A nanobody against a bacterial HPt domain-containing protein

The surface that the nanobody covered on this bacterial HPt domain-containing protein was built from two helical stretches. It combined aliphatic side chains and a threonine with lysines, glutamates and glutamines, offering both nonpolar packing and polar partners. Every structure and outcome described here came from computational prediction, and none was measured in an experiment.

The target sequence was: MNFKELAENLYLDEDEYLELLVLFLETGTADLKKCLAAITAGDAEQAARAIHTFKGSSGNMGLTELYEGAIAAEKDIKNSRLEQGAQKIQPMLEKMDALDALVKAKNSGPSA

The starting nanobody sequence was: EVQLVESGGGLVQAGGSLRLSCVASGILSNKNLMAWYRQPPGNERDWVATIYGDSGFYADSVKGRFTVSRDNAKNTLYLQMNSLEPEDTATYYCWDFIRKIWGQGTLVTVSS

Folding the sequences together gives this model.
Amino acid sequence: MNFKELAENLYLDEDEYLELLVLFLETGTADLKKCLAAITAGDAEQAARAIHTFKGSSGNMGLTELYEGAIAAEKDIKNSRLEQGAQKIQPMLEKMDALDALVKAKNSGPSA
Amino acid sequence: EVQLVESGGGLVQAGGSLRLSCVASGILSNKNLMAWYRQPPGNERDWVATIYGDSGFYADSVKGRFTVSRDNAKNTLYLQMNSLEPEDTATYYCWDFIRKIWGQGTLVTVSS
């Protein structure tokens, strides 16, 4: 993951991008978890709203894999394939966790 | 093959508390999407709570009274039920959404 390149594609400094990314990791992870909970509740409308929000925010961050995953999961949810949607959301949560770990390692990395 | 076994149900007075347990015969991890459902007598099974990682989500009817948690070292999912009401009377089931496995259920009866 090249944060400098991602920032440049959005006309941002790397530090500016990382600040937005920290916020996105928190709110986006919450949105994906809300989507899974809505799926388990059988609430397709709430699930669709949650994934739609995540799709928008991931797209705004230039995170193409997450954005495309959100499109696919949203399609499943809107076509009443809730289990398939959930199966697509779980890898996105793993990617969010991995990205969060990279950001935390950068902030606490070997300064020595 | 993974099995889920619920326990901890029983008869309780209104206003009382119970803690339900759901023991899995296989390994539980933070990646397991787990939920509690309940089936009131003569009614359909209703969603109660969902847990993913350490994040719990709740039906409006139980929010603030019930807490879902897990202990992965014990392969156990918990539902702490406080301020119980007669309307909480139901058979409670745990569900592993990924493995598509239900438990056998544990009966909770709340008397007025």

Residues were numbered sequentially along each chain, without an antibody numbering scheme. Each round made changes to the running best nanobody, which at first was the starting design.

In round 1, Lys31Gln with Tyr52Met was set against the running best, and the predicted advantage lay heavily with the running best. In CDR1, Lys31 had formed a salt bridge with target Glu94 and a backbone hydrogen bond to target Gln90. In CDR2, Tyr52 had rested against target Lys33, Leu36 and Leu93. The variant could not be placed reliably, so the loss of the charge, the ring or both may have been responsible.

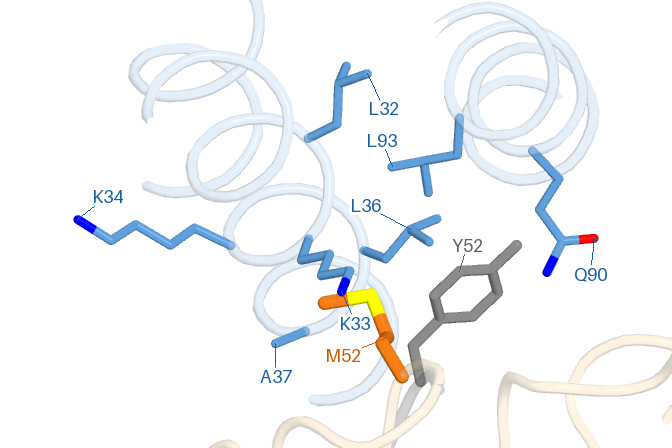
Tyr52Met is laid onto the earlier pose near target Lys33, Leu36 and Leu93, with the old side chain gray, the new one orange and target residues blue. The close-ups each come from a single predicted structure, whose polar contacts are dashed; only those that persist from model to model count as bonds in the text.

The round 2 variant, Phe57Asn with Phe97Leu, was predicted to bind far less strongly than the running best. Phe57 in CDR2 had covered target Lys33, Lys34 and Ala37, while Phe97 in CDR3 had spanned both helical stretches at target Ile39, Thr40, Glu83 and Ala86. No dependable binding arrangement emerged, plausibly because the smaller replacements could not supply the broad nonpolar faces of two rings.

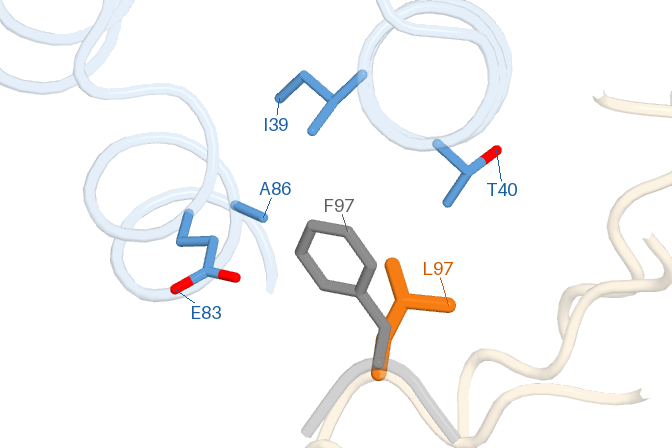
Phe97Leu is overlaid on the earlier pose beside target Ile39, Thr40, Glu83 and Ala86.

In round 3, the Leu33His and Phe57Leu mutant was expected to bind much less avidly than the running best. Leu33 in CDR1 had touched target Leu36 and Thr40, a setting that probably suited a hydrocarbon better than polar histidine. Leucine at position 57 remained hydrophobic but lacked the flat ring. The variant's placement was too uncertain to show new contacts.

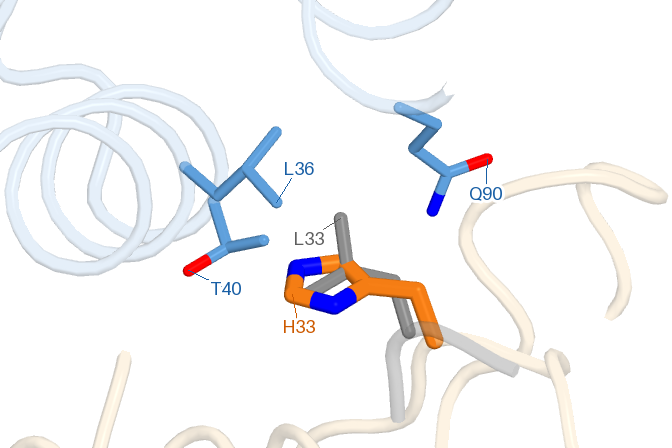
Leu33His is overlaid on the earlier pose near target Leu36, Thr40 and Gln90.

Round 4 introduced Ala35Asn and Tyr52Asp, and modelled binding deteriorated sharply. Ala35 in CDR1 had only grazed target Thr40, and asparagine may have crowded it. Aspartate at position 52 would have put a short, charged group where a ring had met two target leucines, and shielding a charge from water is generally costly. No trustworthy complex was available to check either idea.

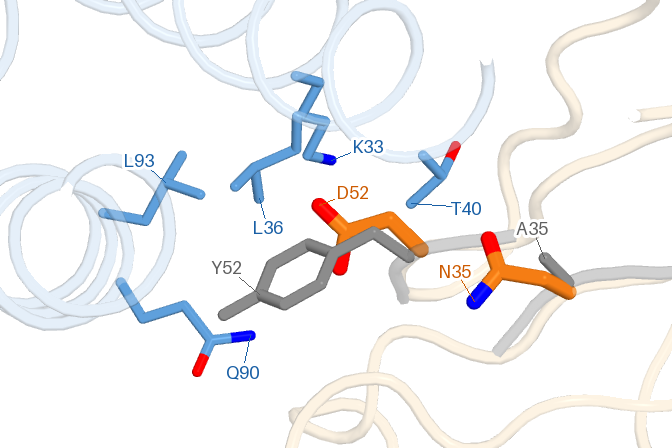
Tyr52Asp and Ala35Asn are overlaid on the earlier pose with target Leu36, Thr40 and Leu93.

By prediction, Tyr52Phe with Lys100Leu, in round 5, probably impaired recognition of the target severely. Phenylalanine preserved the ring at position 52 and removed only its hydroxyl, whereas leucine could not make the salt bridge between Lys100 in CDR3 and target Glu83. The variant found no settled orientation, which suggested that the hydroxyl, the lysine or both mattered.

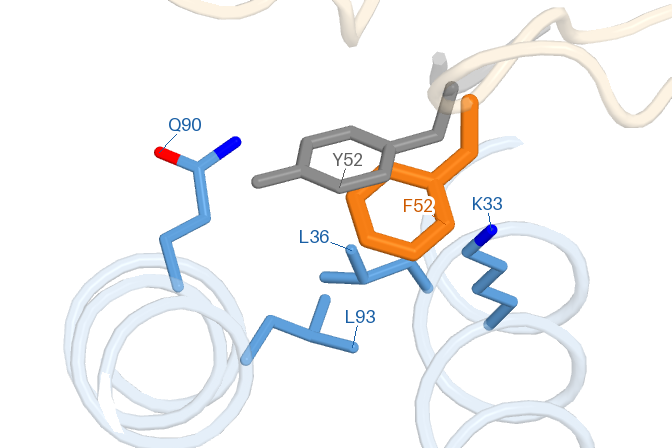
Tyr52Phe is superimposed on the earlier pose among target Lys33, Leu36, Gln90 and Leu93.

Round 6 compared Phe57Ala and Phe97Tyr with the running best, which kept a large computed advantage. Alanine removed most of the side chain that had lain over target Lys33, Lys34 and Ala37. Tyrosine added a hydroxyl to the ring beside target Ile39 and Ala86, where it may have lacked room or a partner. The bound geometry remained unresolved.

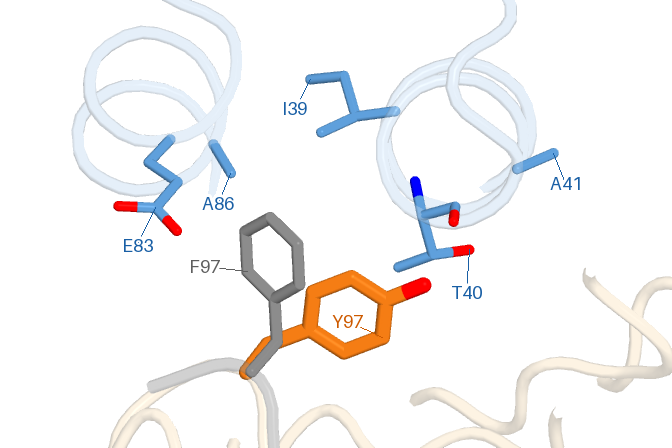
Phe97Tyr is overlaid on the earlier pose near target Ile39, Thr40, Glu83 and Ala86.

The Leu33Glu and Thr50Arg variant of round 7 was predicted to bind far more weakly than the running best. Thr50 in CDR2 had fitted against target Ala37 and Thr40 and hydrogen-bonded to the latter, which Leu33 also touched. Two longer, charged side chains were probably hard to accommodate on this uncharged patch, and the variant had no convincing placement.

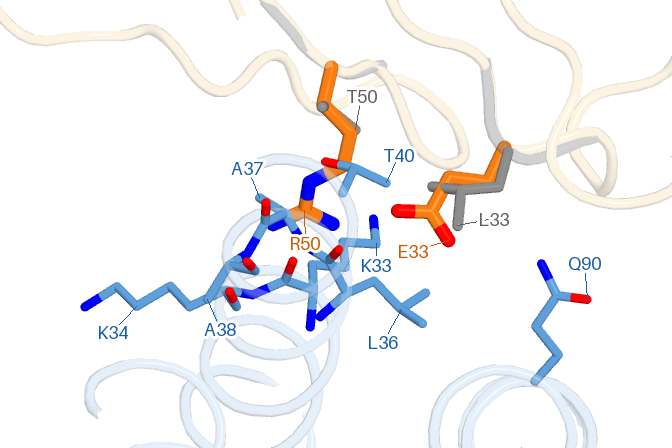
Thr50Arg and Leu33Glu are superimposed on the earlier pose beside target Leu36, Ala37 and Thr40.

In round 8, the Asn32Asp and Ser55Asp mutant was expected to bind more avidly than the running best. Ser55 in CDR2 had hydrogen-bonded to target Lys33, whereas Asp55 lay against that lysine and formed a salt bridge with it. Position 32 in CDR1 made no persistent target contact before or after. The new charge pair was therefore the likelier explanation, although neither change was tested alone. Both were carried forward.

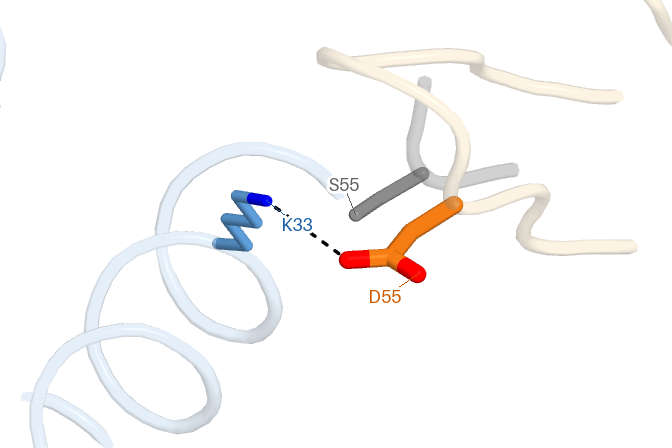
Ser55Asp is shown beside target Lys33.

Round 9 introduced Asn30Asp and Ile98Leu, and modelled binding improved over the running best. Position 30 in CDR1 had no lasting contact in either form, and Leu98 in CDR3 leaned on target Gln90 as isoleucine had. Moving the side chain's branch point may have eased the fit, but the contacts did not explain the gain. Both changes joined the running best.

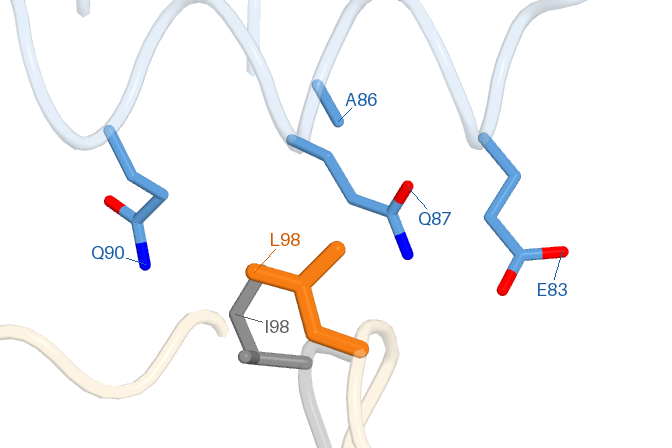
Ile98Leu is shown with target Glu83, Ala86, Gln87 and Gln90.

In round 10, Lys31Ser with Phe97Val was predicted to impair recognition greatly. In the running best, Lys31 still touched target Glu94, though without the starting salt bridge, and kept its backbone hydrogen bond to target Gln90. Serine could in principle retain a backbone bond but had little reach, and valine was probably too small to span the site of Phe97. No reliable complex resulted.

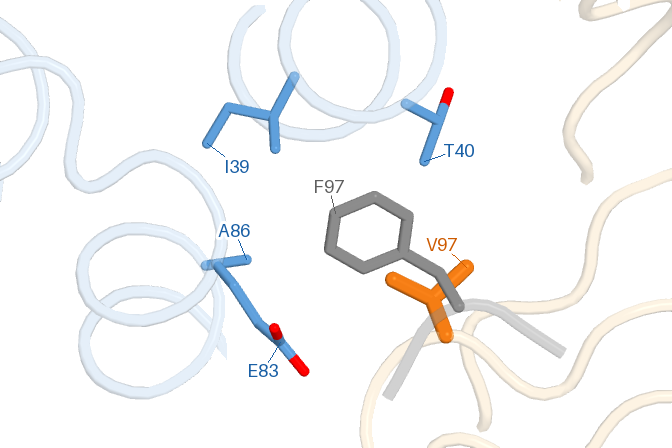
Phe97Val is shown among target Ile39, Thr40, Glu83 and Ala86.

Round 11 set Tyr52Met and Leu98Thr against the running best, and the predicted advantage went to the running best. Met52 retained contact with target Lys33, Leu36 and Leu93 but missed target Gln90, which Tyr52 by then reached. Thr98 only brushed the same glutamine. Elsewhere, nanobody Lys31 lost contact with target Glu94, while framework Trp47 gained contact with target Thr40. Methionine thus seemed a partial substitute for the ring, and thinner packing around the glutamine may have contributed to the decline.

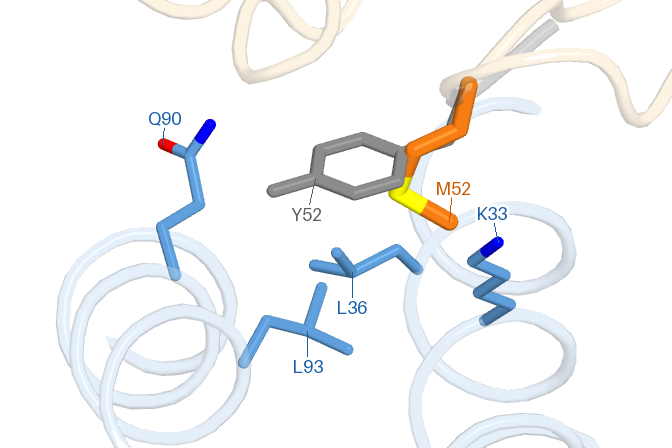
Tyr52Met is shown with target Lys33, Leu36, Gln90 and Leu93.

The round 12 variant, Asp55Arg with Leu98Ile, was computed to bind far less strongly than the running best. Arginine replaced the acidic partner of target Lys33 with a like charge, and no clear binding mode remained. Because isoleucine at position 98 had been tolerated against target Gln90 in earlier designs, repulsion or crowding at position 55 was the more plausible cause of so large a loss.

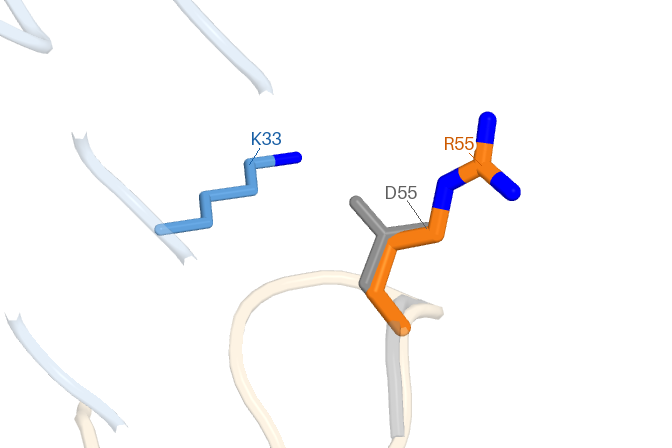
Asp55Arg is overlaid on the earlier pose beside target Lys33.

In round 13, the Tyr52Asn and Asp55Ala mutant was expected to bind much less avidly than the running best. Both replaced residues had engaged target Lys33, one through packing and the other also through charge. A lysine offers a hydrocarbon stem as well as a charged tip, and this pair probably suited neither. The variant's position on the target was uncertain.

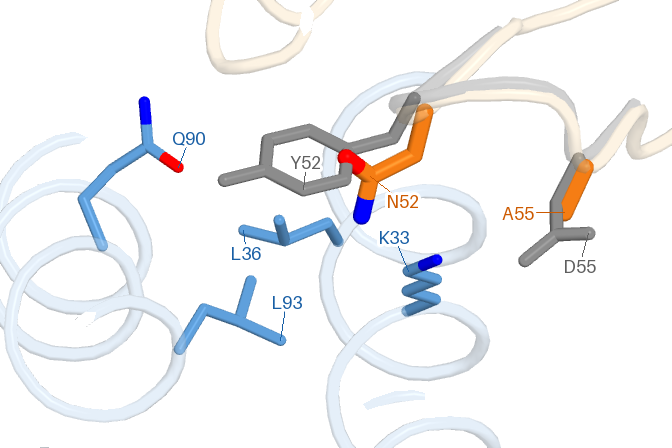
Tyr52Asn and Asp55Ala are overlaid on the earlier pose near target Lys33, Leu36 and Leu93.

Round 14 combined Tyr52Asn with Phe57Val, and modelled binding fell steeply. These changes removed both CDR2 rings that had met target Lys33 and extended over target Leu36 and Ala37. Asp55 was still present, yet no dependable arrangement formed, suggesting that its charge could not make up for the lost packing.

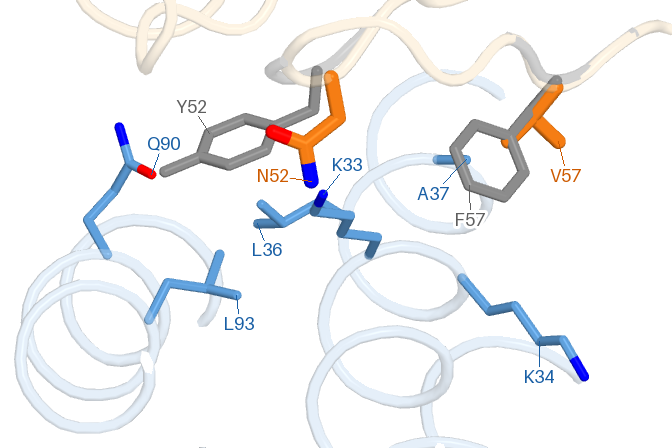
Phe57Val and Tyr52Asn are superimposed on the earlier pose with target Lys33, Lys34, Leu36 and Ala37.

According to the prediction for round 15, Phe57Leu with Phe97Lys probably damaged recognition badly. Lysine might have paired with target Glu83, but it would also have brought a charge toward target Ile39 and Ala86, where the ring had sat. Leucine again offered less surface at position 57. The variant could not be positioned reliably, and the two effects were not separated.

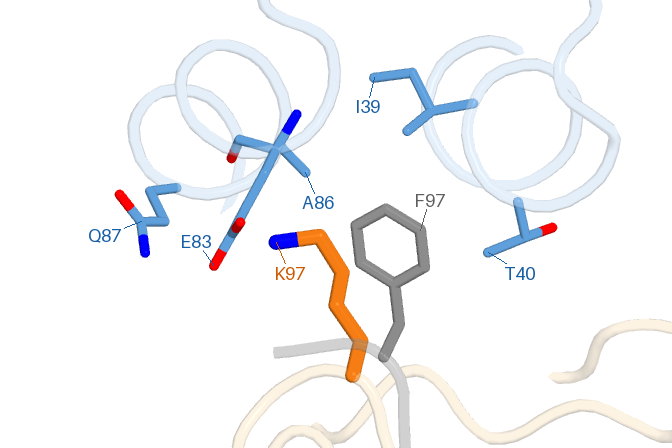
Phe97Lys is overlaid on the earlier pose among target Ile39, Thr40, Glu83 and Ala86.

Round 16 compared Leu33Asn and Tyr52Phe with the running best, which held a wide predicted lead. Asparagine put a polar amide where leucine had met target Leu36 and Thr40, and no credible placement emerged. Phe52 had now appeared in two poor variants, but each carried another interface change, so a need for the tyrosine hydroxyl remained unproven.

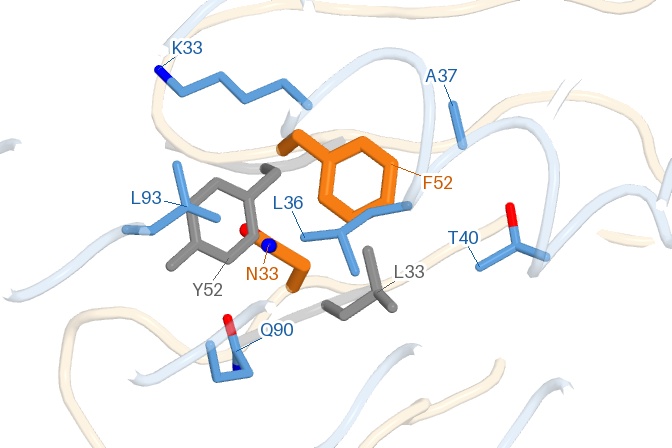
Tyr52Phe and Leu33Asn are overlaid on the earlier pose near target Leu36, Thr40, Gln90 and Leu93.

The Phe97Leu and Leu98Pro variant of round 17 was predicted to bind less strongly than the running best. Leu97 still touched target Glu83 and Ala86 but no longer reached target Ile39 and Thr40, so it engaged only one helical stretch. Pro98 scarcely met target Gln90 and may also have constrained the loop. Nanobody Trp47 gained contact with target Thr40, while Asp55 lost its packing against target Lys33. Reduced coverage by CDR3 was a reasonable explanation.

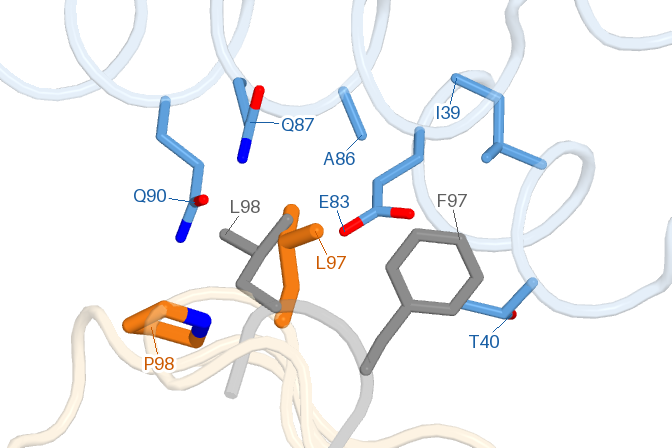
Phe97Leu and Leu98Pro are shown with target Ile39, Thr40, Glu83, Ala86 and Gln90.

Round 18 introduced Lys31Ser and Phe97His, and computed binding deteriorated greatly. Histidine kept a ring at position 97, but a smaller and more polar one that may have suited target Ile39 and Ala86 poorly. Serine again shortened the side chain that had reached target Glu94 and could equally have contributed. The variant had no well-defined binding mode.

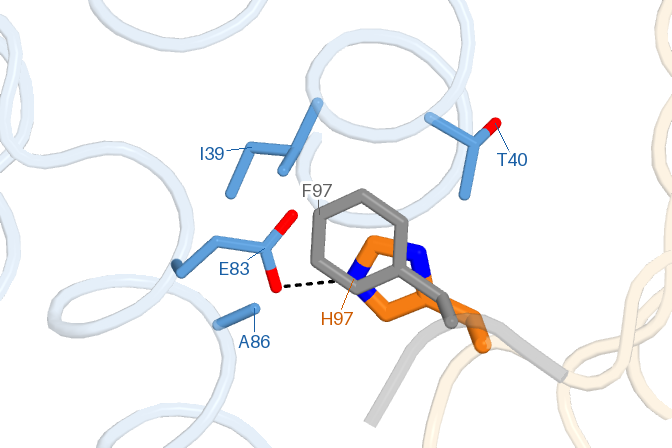
Phe97His is shown beside target Ile39, Thr40, Glu83 and Ala86.

The best design overall was that of round 9, which carried Asn30Asp, Asn32Asp, Ser55Asp and Ile98Leu. It was predicted to bind far better than the starting nanobody, with moderate confidence in the modelled interface.

Its sequence was: EVQLVESGGGLVQAGGSLRLSCVASGILSDKDLMAWYRQPPGNERDWVATIYGDDGFYADSVKGRFTVSRDNAKNTLYLQMNSLEPEDTATYYCWDFLRKIWGQGTLVTVSS

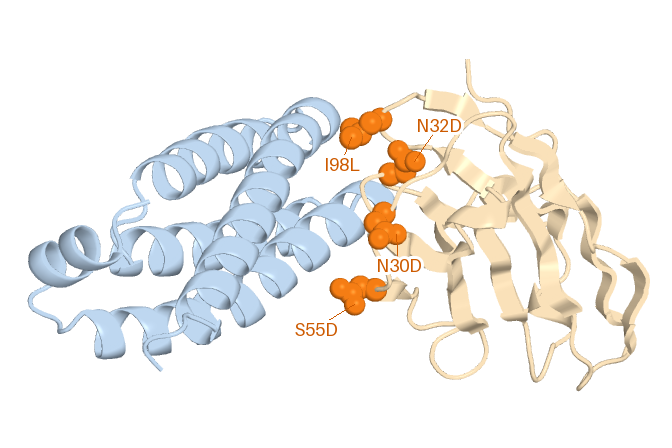
The whole final complex is shown with the target pale blue, the nanobody pale orange and the side chains that differ from the start as orange spheres.

The predictions favored a binder with a broad, mostly nonpolar centre, in which Tyr52 and Phe97 each spanned both helical stretches, Phe57 covered target Lys33, Lys34 and Ala37, and Leu33 met target Leu36 and Thr40. The nanobody's compact Thr50 hydrogen-bonded to target Thr40. Framework Tyr37 bonded to that residue's backbone and Trp47 touched target Ala41, though neither was varied. Around this centre, the favored design placed an acid at position 55 opposite target Lys33, lysines at positions 31 and 100 beside target Glu94 and Glu83, and leucine at position 98 against target Gln90. Its aspartates at positions 30 and 32 accompanied the gains without making steady contacts.

The predictions disfavored variants that shrank or altered the aromatic side chains, put polar or charged groups at position 33, placed arginine at position 50 or 55, or gave up the interface lysines. Because the changes always came in pairs, each preference was an inference, but together they favored preserving the aromatic and aliphatic packing while matching the target's charges around it.